Nanobody design against a Rickettsieae M15 peptidase

A tryptophan, with its broad indole ring, is the most distinctive residue of a largely helical site on the target, a peptidase M15 family protein from Rickettsieae. The binder is a nanobody of 119 residues. All structures here, and all verdicts on whether binding rises or falls, come from computation rather than measurement.

Target sequence: MYKKLSRKYYIPYFTHSELACKQTGKIVLAEGFAEKLIELRNIFGKSMPVVSGCRTREYNTKIKGAKNSFHIYDYPHHSGKGCCAVDIATTDSNYRGNLTALAWSLGWSVGIHKNFLHIDRRIDYTTSNQIMFLYD

Starting nanobody: QVQLVESGGGLVQAGGSLRLSCAASGSIFSLFAMGWYRQAPGKQRELVATITSGGITFYADSVKGRFTISRDNAKNTVYLQMNSLKPEDTAVYYCRHLFLRKRVFLSYWGQGTQVTVSS

Structure prediction before any mutation:
Amino acid sequence: MYKKLSRKYYIPYFTHSELACKQTGKIVLAEGFAEKLIELRNIFGKSMPVVSGCRTREYNTKIKGAKNSFHIYDYPHHSGKGCCAVDIATTDSNYRGNLTALAWSLGWSVGIHKNFLHIDRRIDYTTSNQIMFLYD
Amino acid sequence: QVQLVESGGGLVQAGGSLRLSCAASGSIFSLFAMGWYRQAPGKQRELVATITSGGITFYADSVKGRFTISRDNAKNTVYLQMNSLKPEDTAVYYCRHLFLRKRVFLSYWGQGTQVTVSS
Repeated sequence: MYKKLSRKYYIPYFTHSELACKQTGKIVLAEGFAEKLIELRNIFGKSMPVVSGCRTREYNTKIKGAKNSFHIYDYPHHSGKGCCAVDIATTDSNYRGNLTALAWSLGWSVGIHKNFLHIDRRIDYTTSNQIMFLYD
Repeated sequence: QVQLVESGGGLVQAGGSLRLSCAASGSIFSLFAMGWYRQAPGKQRELVATITSGGITFYADSVKGRFTISRDNAKNTVYLQMNSLKPEDTAVYYCRHLFLRKRVFLSYWGQGTQVTVSS
């Protein structure tokens, strides 16, 4: 059940500012992505602090993101026509391991960074298989 | 290569119980996660339950409180105890294992076992 804390929230559990592009303040999610994010959060049962959601292509380049990052919402490079990735702030190894395993089990691709987990739904919008990778 | 073999499926009346087993054999790497999935006719495969290498479990809402995932590391086997079965639980049940080897993640699926719950 969705618990409304204010009229600024469009998606249960996640604030507008968490999901919005830091450059533009806009949220443009790929069709079906919000439902998958809510599913993961419900099953995981713990807070998932988002440090990056939507990005313009320009902003993504500025922060040295991957050329065809699934965070990008304003340049079409997959069928979803919007952001289908979030980065979750975490450094706790138990939290990281548990979220990684659950997200993978639900079809997410997972990138493991020392300060966050990148998760995305590329499997829903491309011919790519689900992948898991380590940043370095 | 790793091979996963499910067993324990069958026909059972509503309200009954079944215990599924998934035995892993072959070249076993560092196990990261194990899970049970199901696919009913005309539907996409969905997660039922997962257990991490540290023993933490997650369940789909539809089975929470009725199903229990567990493992026996000595036998390289994961189990799904299914209680209070409903006709809606009718599906082919698959196990999936996720392994980590030298920065590469590898996943394997079993062949599946049929569970049929009659009303």

Numbering runs sequentially along each chain and follows no antibody scheme. Each trial mutates the nanobody and is compared with the reference, the best design so far.

1. Problem: In what direction, if any, would F32L/I56N/V104T move predicted binding? Solution: Upward, and this becomes the reference. In CDR2, Ile56 only packs against target Asn98, whereas Asn56 also hydrogen-bonds to it, a good pairing of amides. In CDR1, Phe32 rests on target Thr100 and Ala101, while the smaller Leu32 just grazes Ala101. Binder position 104 has no steady contact either way. The hydrogen bond may explain the gain, but no mutation is tested alone.

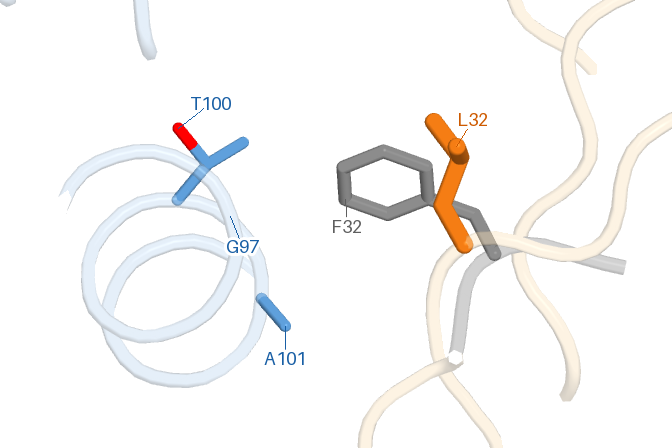
F32L beside target Gly97, Thr100 and Ala101, with the old side chain gray, the new one orange and target residues blue. Throughout, dashed lines are the polar contacts of just the one model drawn; a bond that most other predictions lack is treated as absent in the text.

2. Problem: Does L98I/R101G leave the target bound more firmly in the model than the reference does? Solution: No, far less firmly. Both positions lie in CDR3, where Leu98 packs against target Trp104 and Met132 and Arg101 has no stable partner. The variant cannot be placed with confidence, so its contacts offer no explanation.

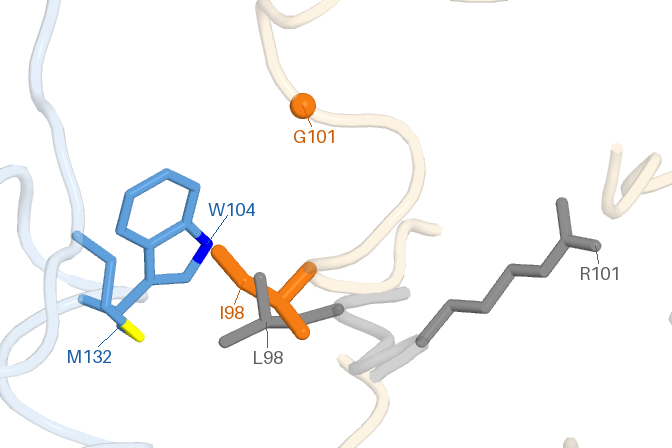
L98I/R101G overlaid on the reference pose, near target Trp104 and Met132.

3. Problem: If you tried A33Y/L98F/F105Y, what predicted outcome would you anticipate? Solution: A large decline, with no reliable pose. In the reference, binder Ala33 touches target Ala101, Leu98 meets Trp104 and Met132, and CDR3's Phe105 lies against Ile112, Met132, Phe133 and Leu134. Every replacement is bigger, so crowding is a possible cause.

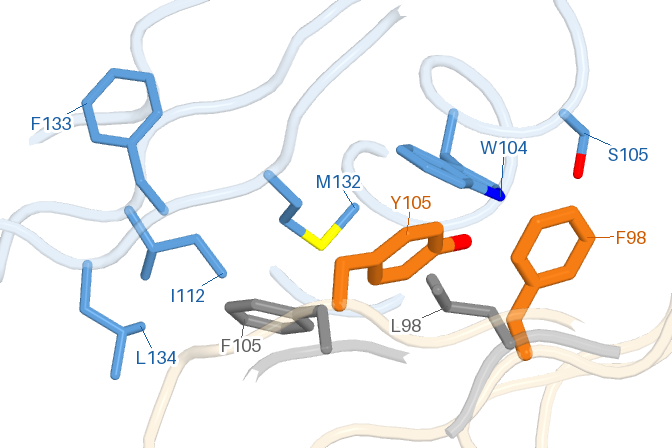
F105Y and L98F on the reference pose, with target Trp104, Ser105, Ile112 and Met132 to Leu134.

4. Problem: If F58L/Y59H were adopted, would it be worth keeping? Solution: No, predicted binding falls sharply. Phe58 in CDR2 spans target Ile43, Phe44, Asn98 and Leu102, but leucine reaches only Leu102. Next door, His59 loses Tyr59's faint touch on target Ile43. Losing the ring's coverage of this mostly hydrophobic patch is the likelier cause.

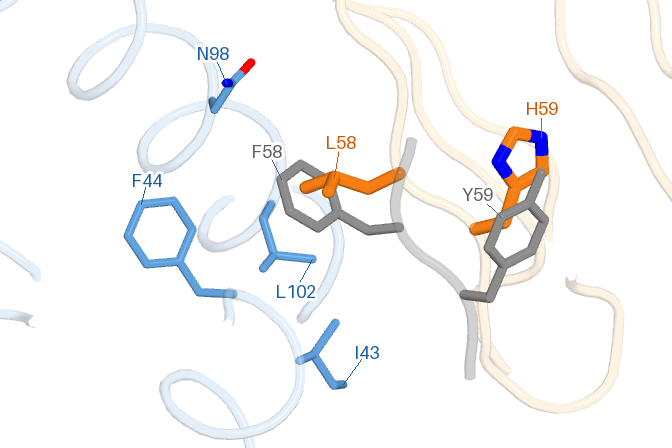
F58L/Y59H facing target Ile43, Phe44, Asn98 and Leu102.

5. Problem: Which way, if any, would T57A/L98I/R101G move predicted binding? Solution: Upward, giving a new reference. Ile98 keeps target Trp104 and trades Met132 for Ser105. Binder Phe105 gains packing on target Thr100 and Trp104, and Leu32 settles on Ala101. Meanwhile, binder Ala33 loosens from Ala101, and Leu47's packing and Thr50's hydrogen bond on target Ser105 are lost. Only T57A separates this from trial 2, so it matters in this combination. Yet binder position 57, like 101, has no steady contact before or after, suggesting an indirect effect.

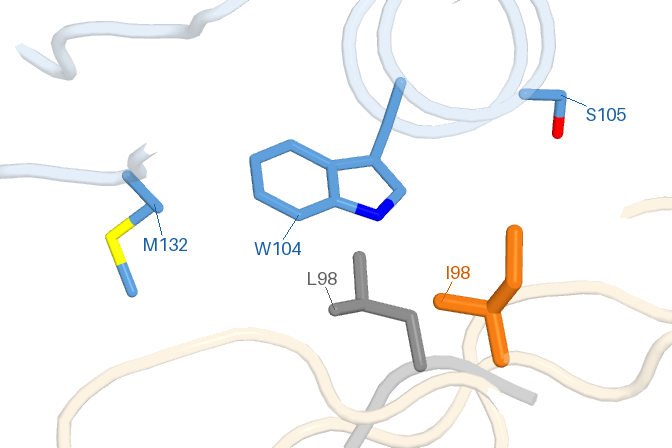
L98I among target Trp104, Ser105 and Met132.

6. Problem: Is F58W/Y59F/T104V predicted to hold the target more firmly than the reference? Solution: No, much less firmly, and the pose is uncertain. Tryptophan may be too bulky for the patch that binder Phe58 covers. The variant also strips the hydroxyls from binder Tyr59 and Thr104, which lightly touch target Ile43 and Met132 respectively, so the blame cannot be assigned.

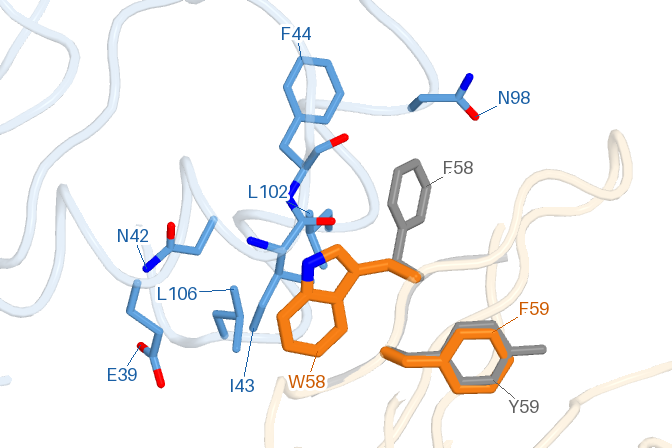
F58W and Y59F superimposed on the reference pose, near target residues including Ile43, Phe44, Leu102 and Leu106.

7. Problem: What would you expect of binding if you tried F58M/Y59F/R103D? Solution: A steep predicted decline, without a dependable pose. Methionine is hydrophobic but lacks the flat face that binder Phe58 presents to target Ile43, Phe44 and Leu102. Binder Tyr59 again loses its hydroxyl, and R103D reverses a CDR3 charge that only brushes target Met132. Any of these could contribute.

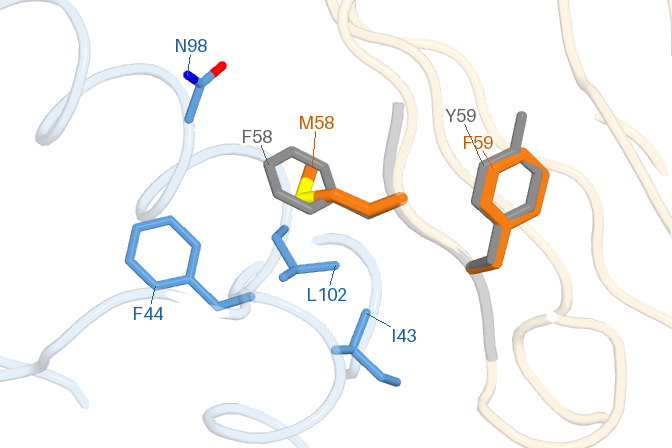
F58M and Y59F on the reference pose, with target Ile43, Phe44, Asn98 and Leu102.

8. Problem: Would F29S/R103K be worth keeping for binding purposes? Solution: Yes, predicted binding improves, and the variant becomes the reference. Position 29 in CDR1 has no steady contact as either residue, and binder Lys103 keeps arginine's charge and slight touch on target Met132. Framework Leu47 regains its packing on target Ser105, but the mutated residues' own contacts do not explain the gain.

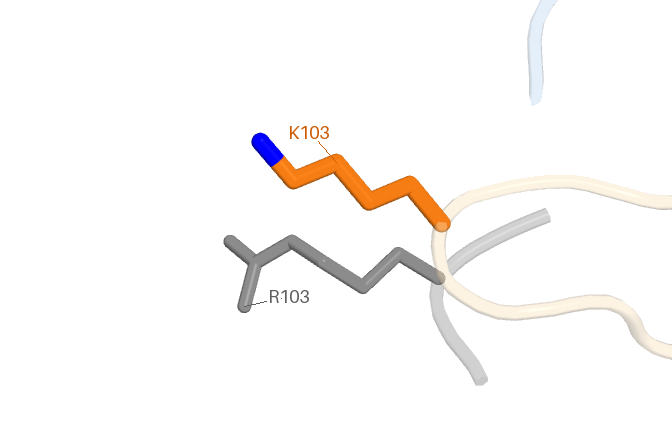
R103K, with no target residue close enough to be drawn.

9. Problem: In what direction would Y59W/I98A/K103D shift computed binding? Solution: Far downward. Binder Ala98 still meets target Trp104 but loses the Ser105 contact that isoleucine makes, and binder Phe105 comes away from Thr100. Trp59 grazes target Ile43 as tyrosine does, while Asp103 loses lysine's light touch on Met132. Thinner CDR3 packing is a plausible cause, though the charge reversal may also count.

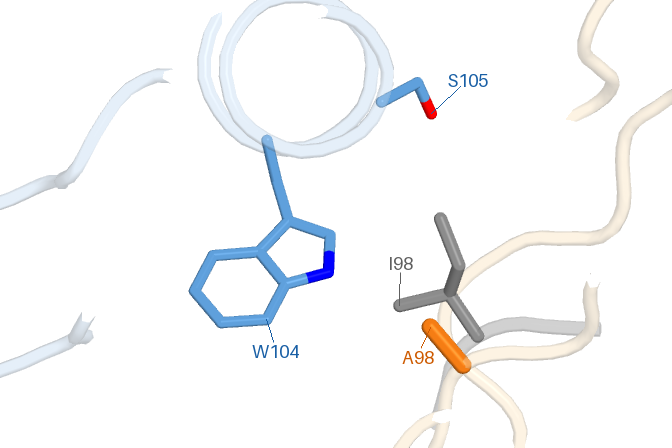
I98A beside target Trp104 and Ser105.

10. Problem: Does A33I/N56H give a firmer modelled hold than the reference? Solution: No, a far weaker one, and no pose can be trusted. Binder Ala33 sits just within reach of target Ala101 and Ser105, perhaps leaving too little room for isoleucine. Histidine may also fail to reproduce binder Asn56's hydrogen bond to target Asn98.

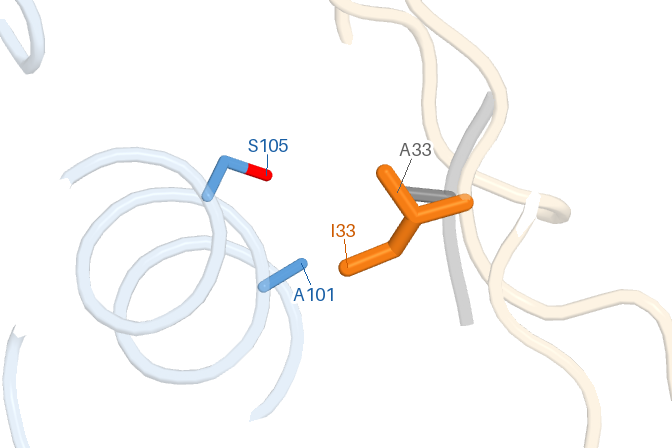
A33I overlaid on the reference pose, near target Ala101 and Ser105.

11. Problem: What predicted outcome would you anticipate from T50A/I98A/T104A? Solution: A large decline. Binder Thr104, which in this reference hydrogen-bonds to the backbone of target Met132, loses all steady contact as alanine. Ala98 only skims target Trp104, and Ala50 keeps a faint touch on Ser105 but none on Leu102. Binder Leu32, Thr52 and Phe105 also lose contacts. New ones, from binder Tyr37 to target Ser105 and Arg96 to Gln130, apparently cannot compensate.

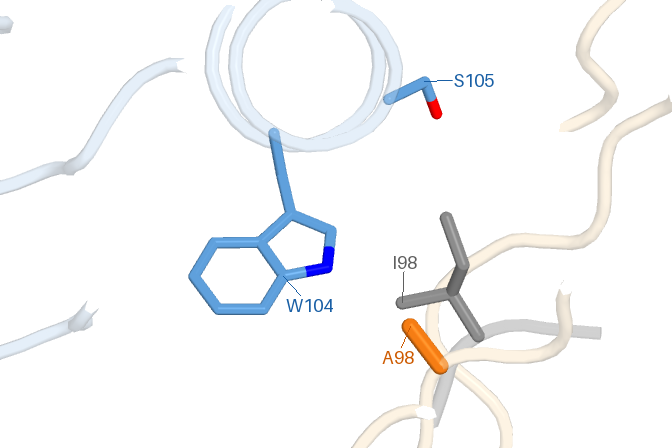
I98A with target Trp104 and Ser105.

12. Problem: If L32M/F58A/T104V were adopted, would it be worth keeping? Solution: No, predicted binding drops steeply and the placement is doubtful. Alanine removes binder Phe58's ring, valine lacks the hydroxyl with which Thr104 can bond to target Met132, and methionine lengthens the residue resting on target Ala101. The first two changes seem the more costly.

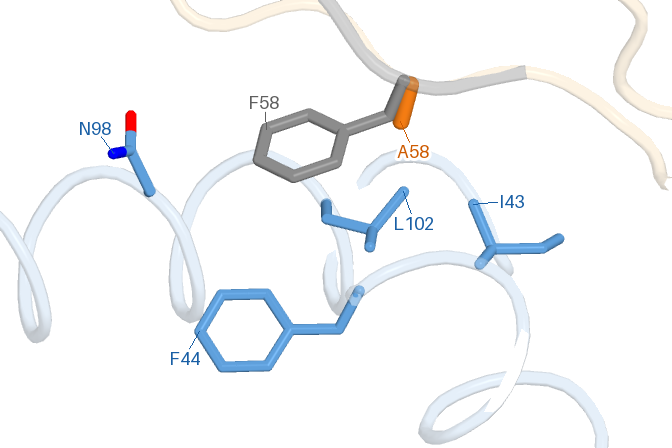
F58A on the reference pose, opposite target Ile43, Phe44, Asn98 and Leu102.

13. Problem: Which way would R96K/K103E/F105T move predicted binding? Solution: Sharply downward. Binder Phe105 covers target Thr100, Trp104 and Met132, whereas the small, polar threonine retains only Trp104. Lys96 and Glu103 lose their predecessors' marginal contacts, and framework Leu47 leaves target Ser105. Binder Leu32 gains packing on Trp104 and Leu100 on Met132, but this seemingly does not replace the ring.

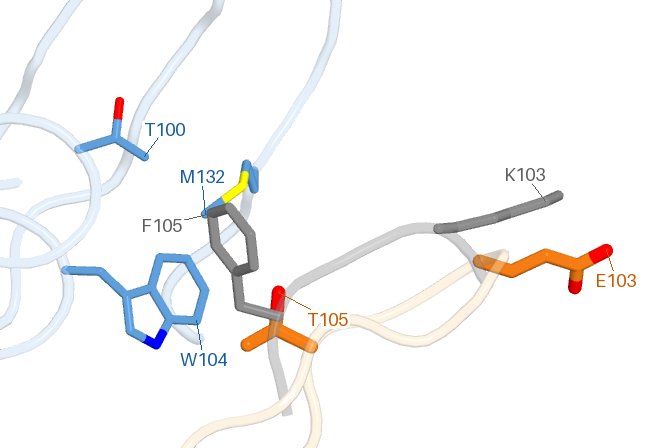
F105T and K103E with target Thr100, Trp104 and Met132.

14. Problem: Is the target predicted to be bound more firmly with F58Y/T104P? Solution: No, far less firmly, and the model finds no convincing pose. Tyrosine keeps binder Phe58's ring but brings a hydroxyl to a mostly nonpolar patch. Proline constrains CDR3 and cannot donate a hydrogen bond to target Met132. Either could be responsible.

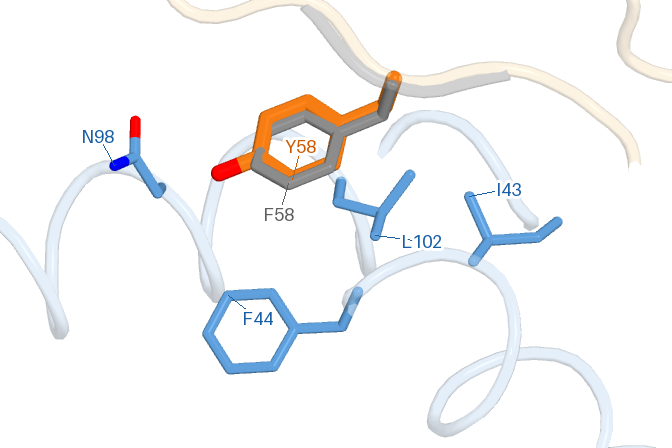
F58Y superimposed on the reference pose, by target Ile43, Phe44, Asn98 and Leu102.

15. Problem: If you tried F58I/F105M, what would you expect? Solution: A large predicted decline, with the binder's position unresolved. Both replacements remain hydrophobic, but they remove the rings that meet target Phe44 and Trp104 respectively. This suggests that hydrophobicity alone is not enough in at least one of these places.

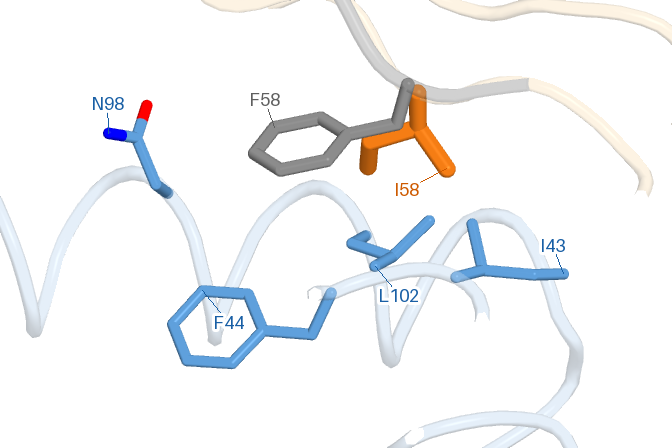
F58I on the reference pose, near target Ile43, Phe44, Asn98 and Leu102.

16. Problem: Would F58L/L100R be worth adopting? Solution: No, computed binding declines heavily, and no credible pose emerges. Leucine at binder position 58 covers less of the target in trial 4 and may do so here. L100R adds a charge where CDR3 brushes the nonpolar target Met132.

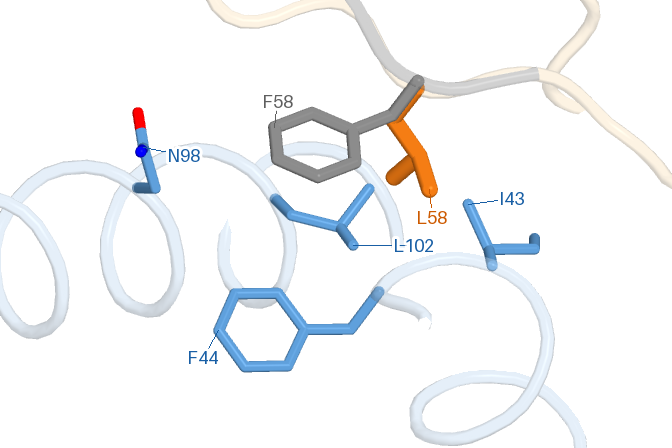
F58L overlaid on the reference pose, with target Ile43, Phe44, Asn98 and Leu102.

17. Problem: In what direction, if any, would T52S/Y59N move predicted binding? Solution: Far downward, with an unreliable pose. Thr52 in CDR2 hydrogen-bonds to target Asn98 and packs on Asn98 and Ala101. Serine keeps the hydroxyl but loses a methyl that may support this fit. Binder Tyr59 only grazes target Ile43, though its ring might help steady CDR2.

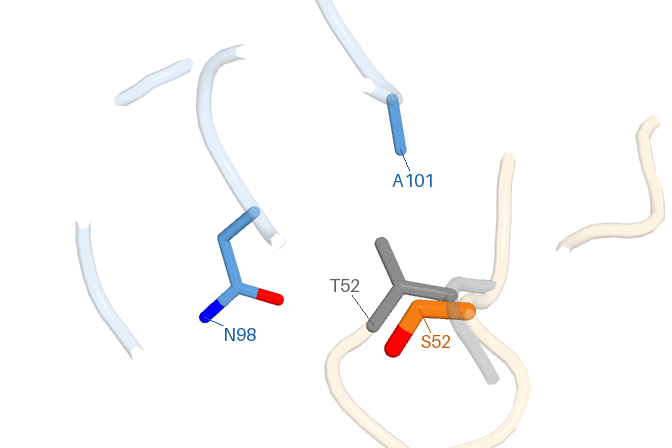
T52S on the reference pose, beside target Asn98 and Ala101.

The best design is that of trial 8, carrying F29S/F32L/I56N/T57A/L98I/R101G/R103K/V104T. It is predicted to bind far better than the starting nanobody, and its interface is modelled with confidence.

Final nanobody: QVQLVESGGGLVQAGGSLRLSCAASGSISSLLAMGWYRQAPGKQRELVATITSGGNAFYADSVKGRFTISRDNAKNTVYLQMNSLKPEDTAVYYCRHIFLGKKTFLSYWGQGTQVTVSS

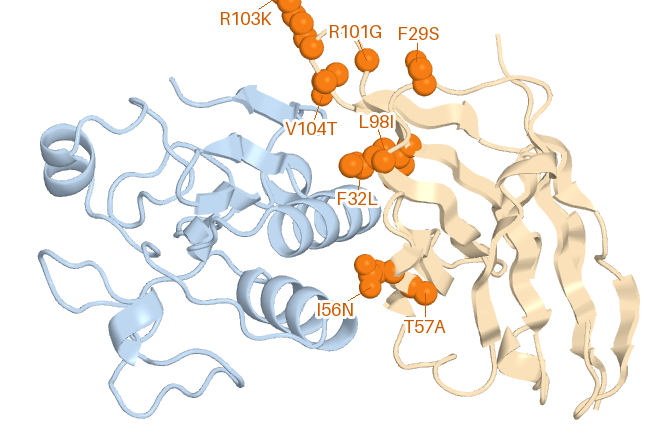
The final complex, with the target pale blue, the binder pale orange and side chains that differ from the start as orange spheres.

What does this target want? The predictions favor phenylalanine at binder position 58, over target Ile43, Phe44, Asn98 and Leu102, and at 105, against Thr100, Trp104 and Met132. They favor a branched hydrophobic residue at binder position 98, here isoleucine, on target Trp104 and Ser105, with binder Leu32 on Ala101 and Leu47 on Ser105 and Leu106. Polar side chains secure this packing: binder Thr52 and Asn56 hydrogen-bond to target Asn98, Tyr37 to the backbone of Ser105, and Thr104 to the backbone of Met132.

In the binder, the predictions argue against replacing either phenylalanine or Tyr59, enlarging Ala33, shrinking position 98 to alanine, making 103 acidic or removing the hydroxyl at 104. Because these mutations are always tested alongside others, each warning is an inference.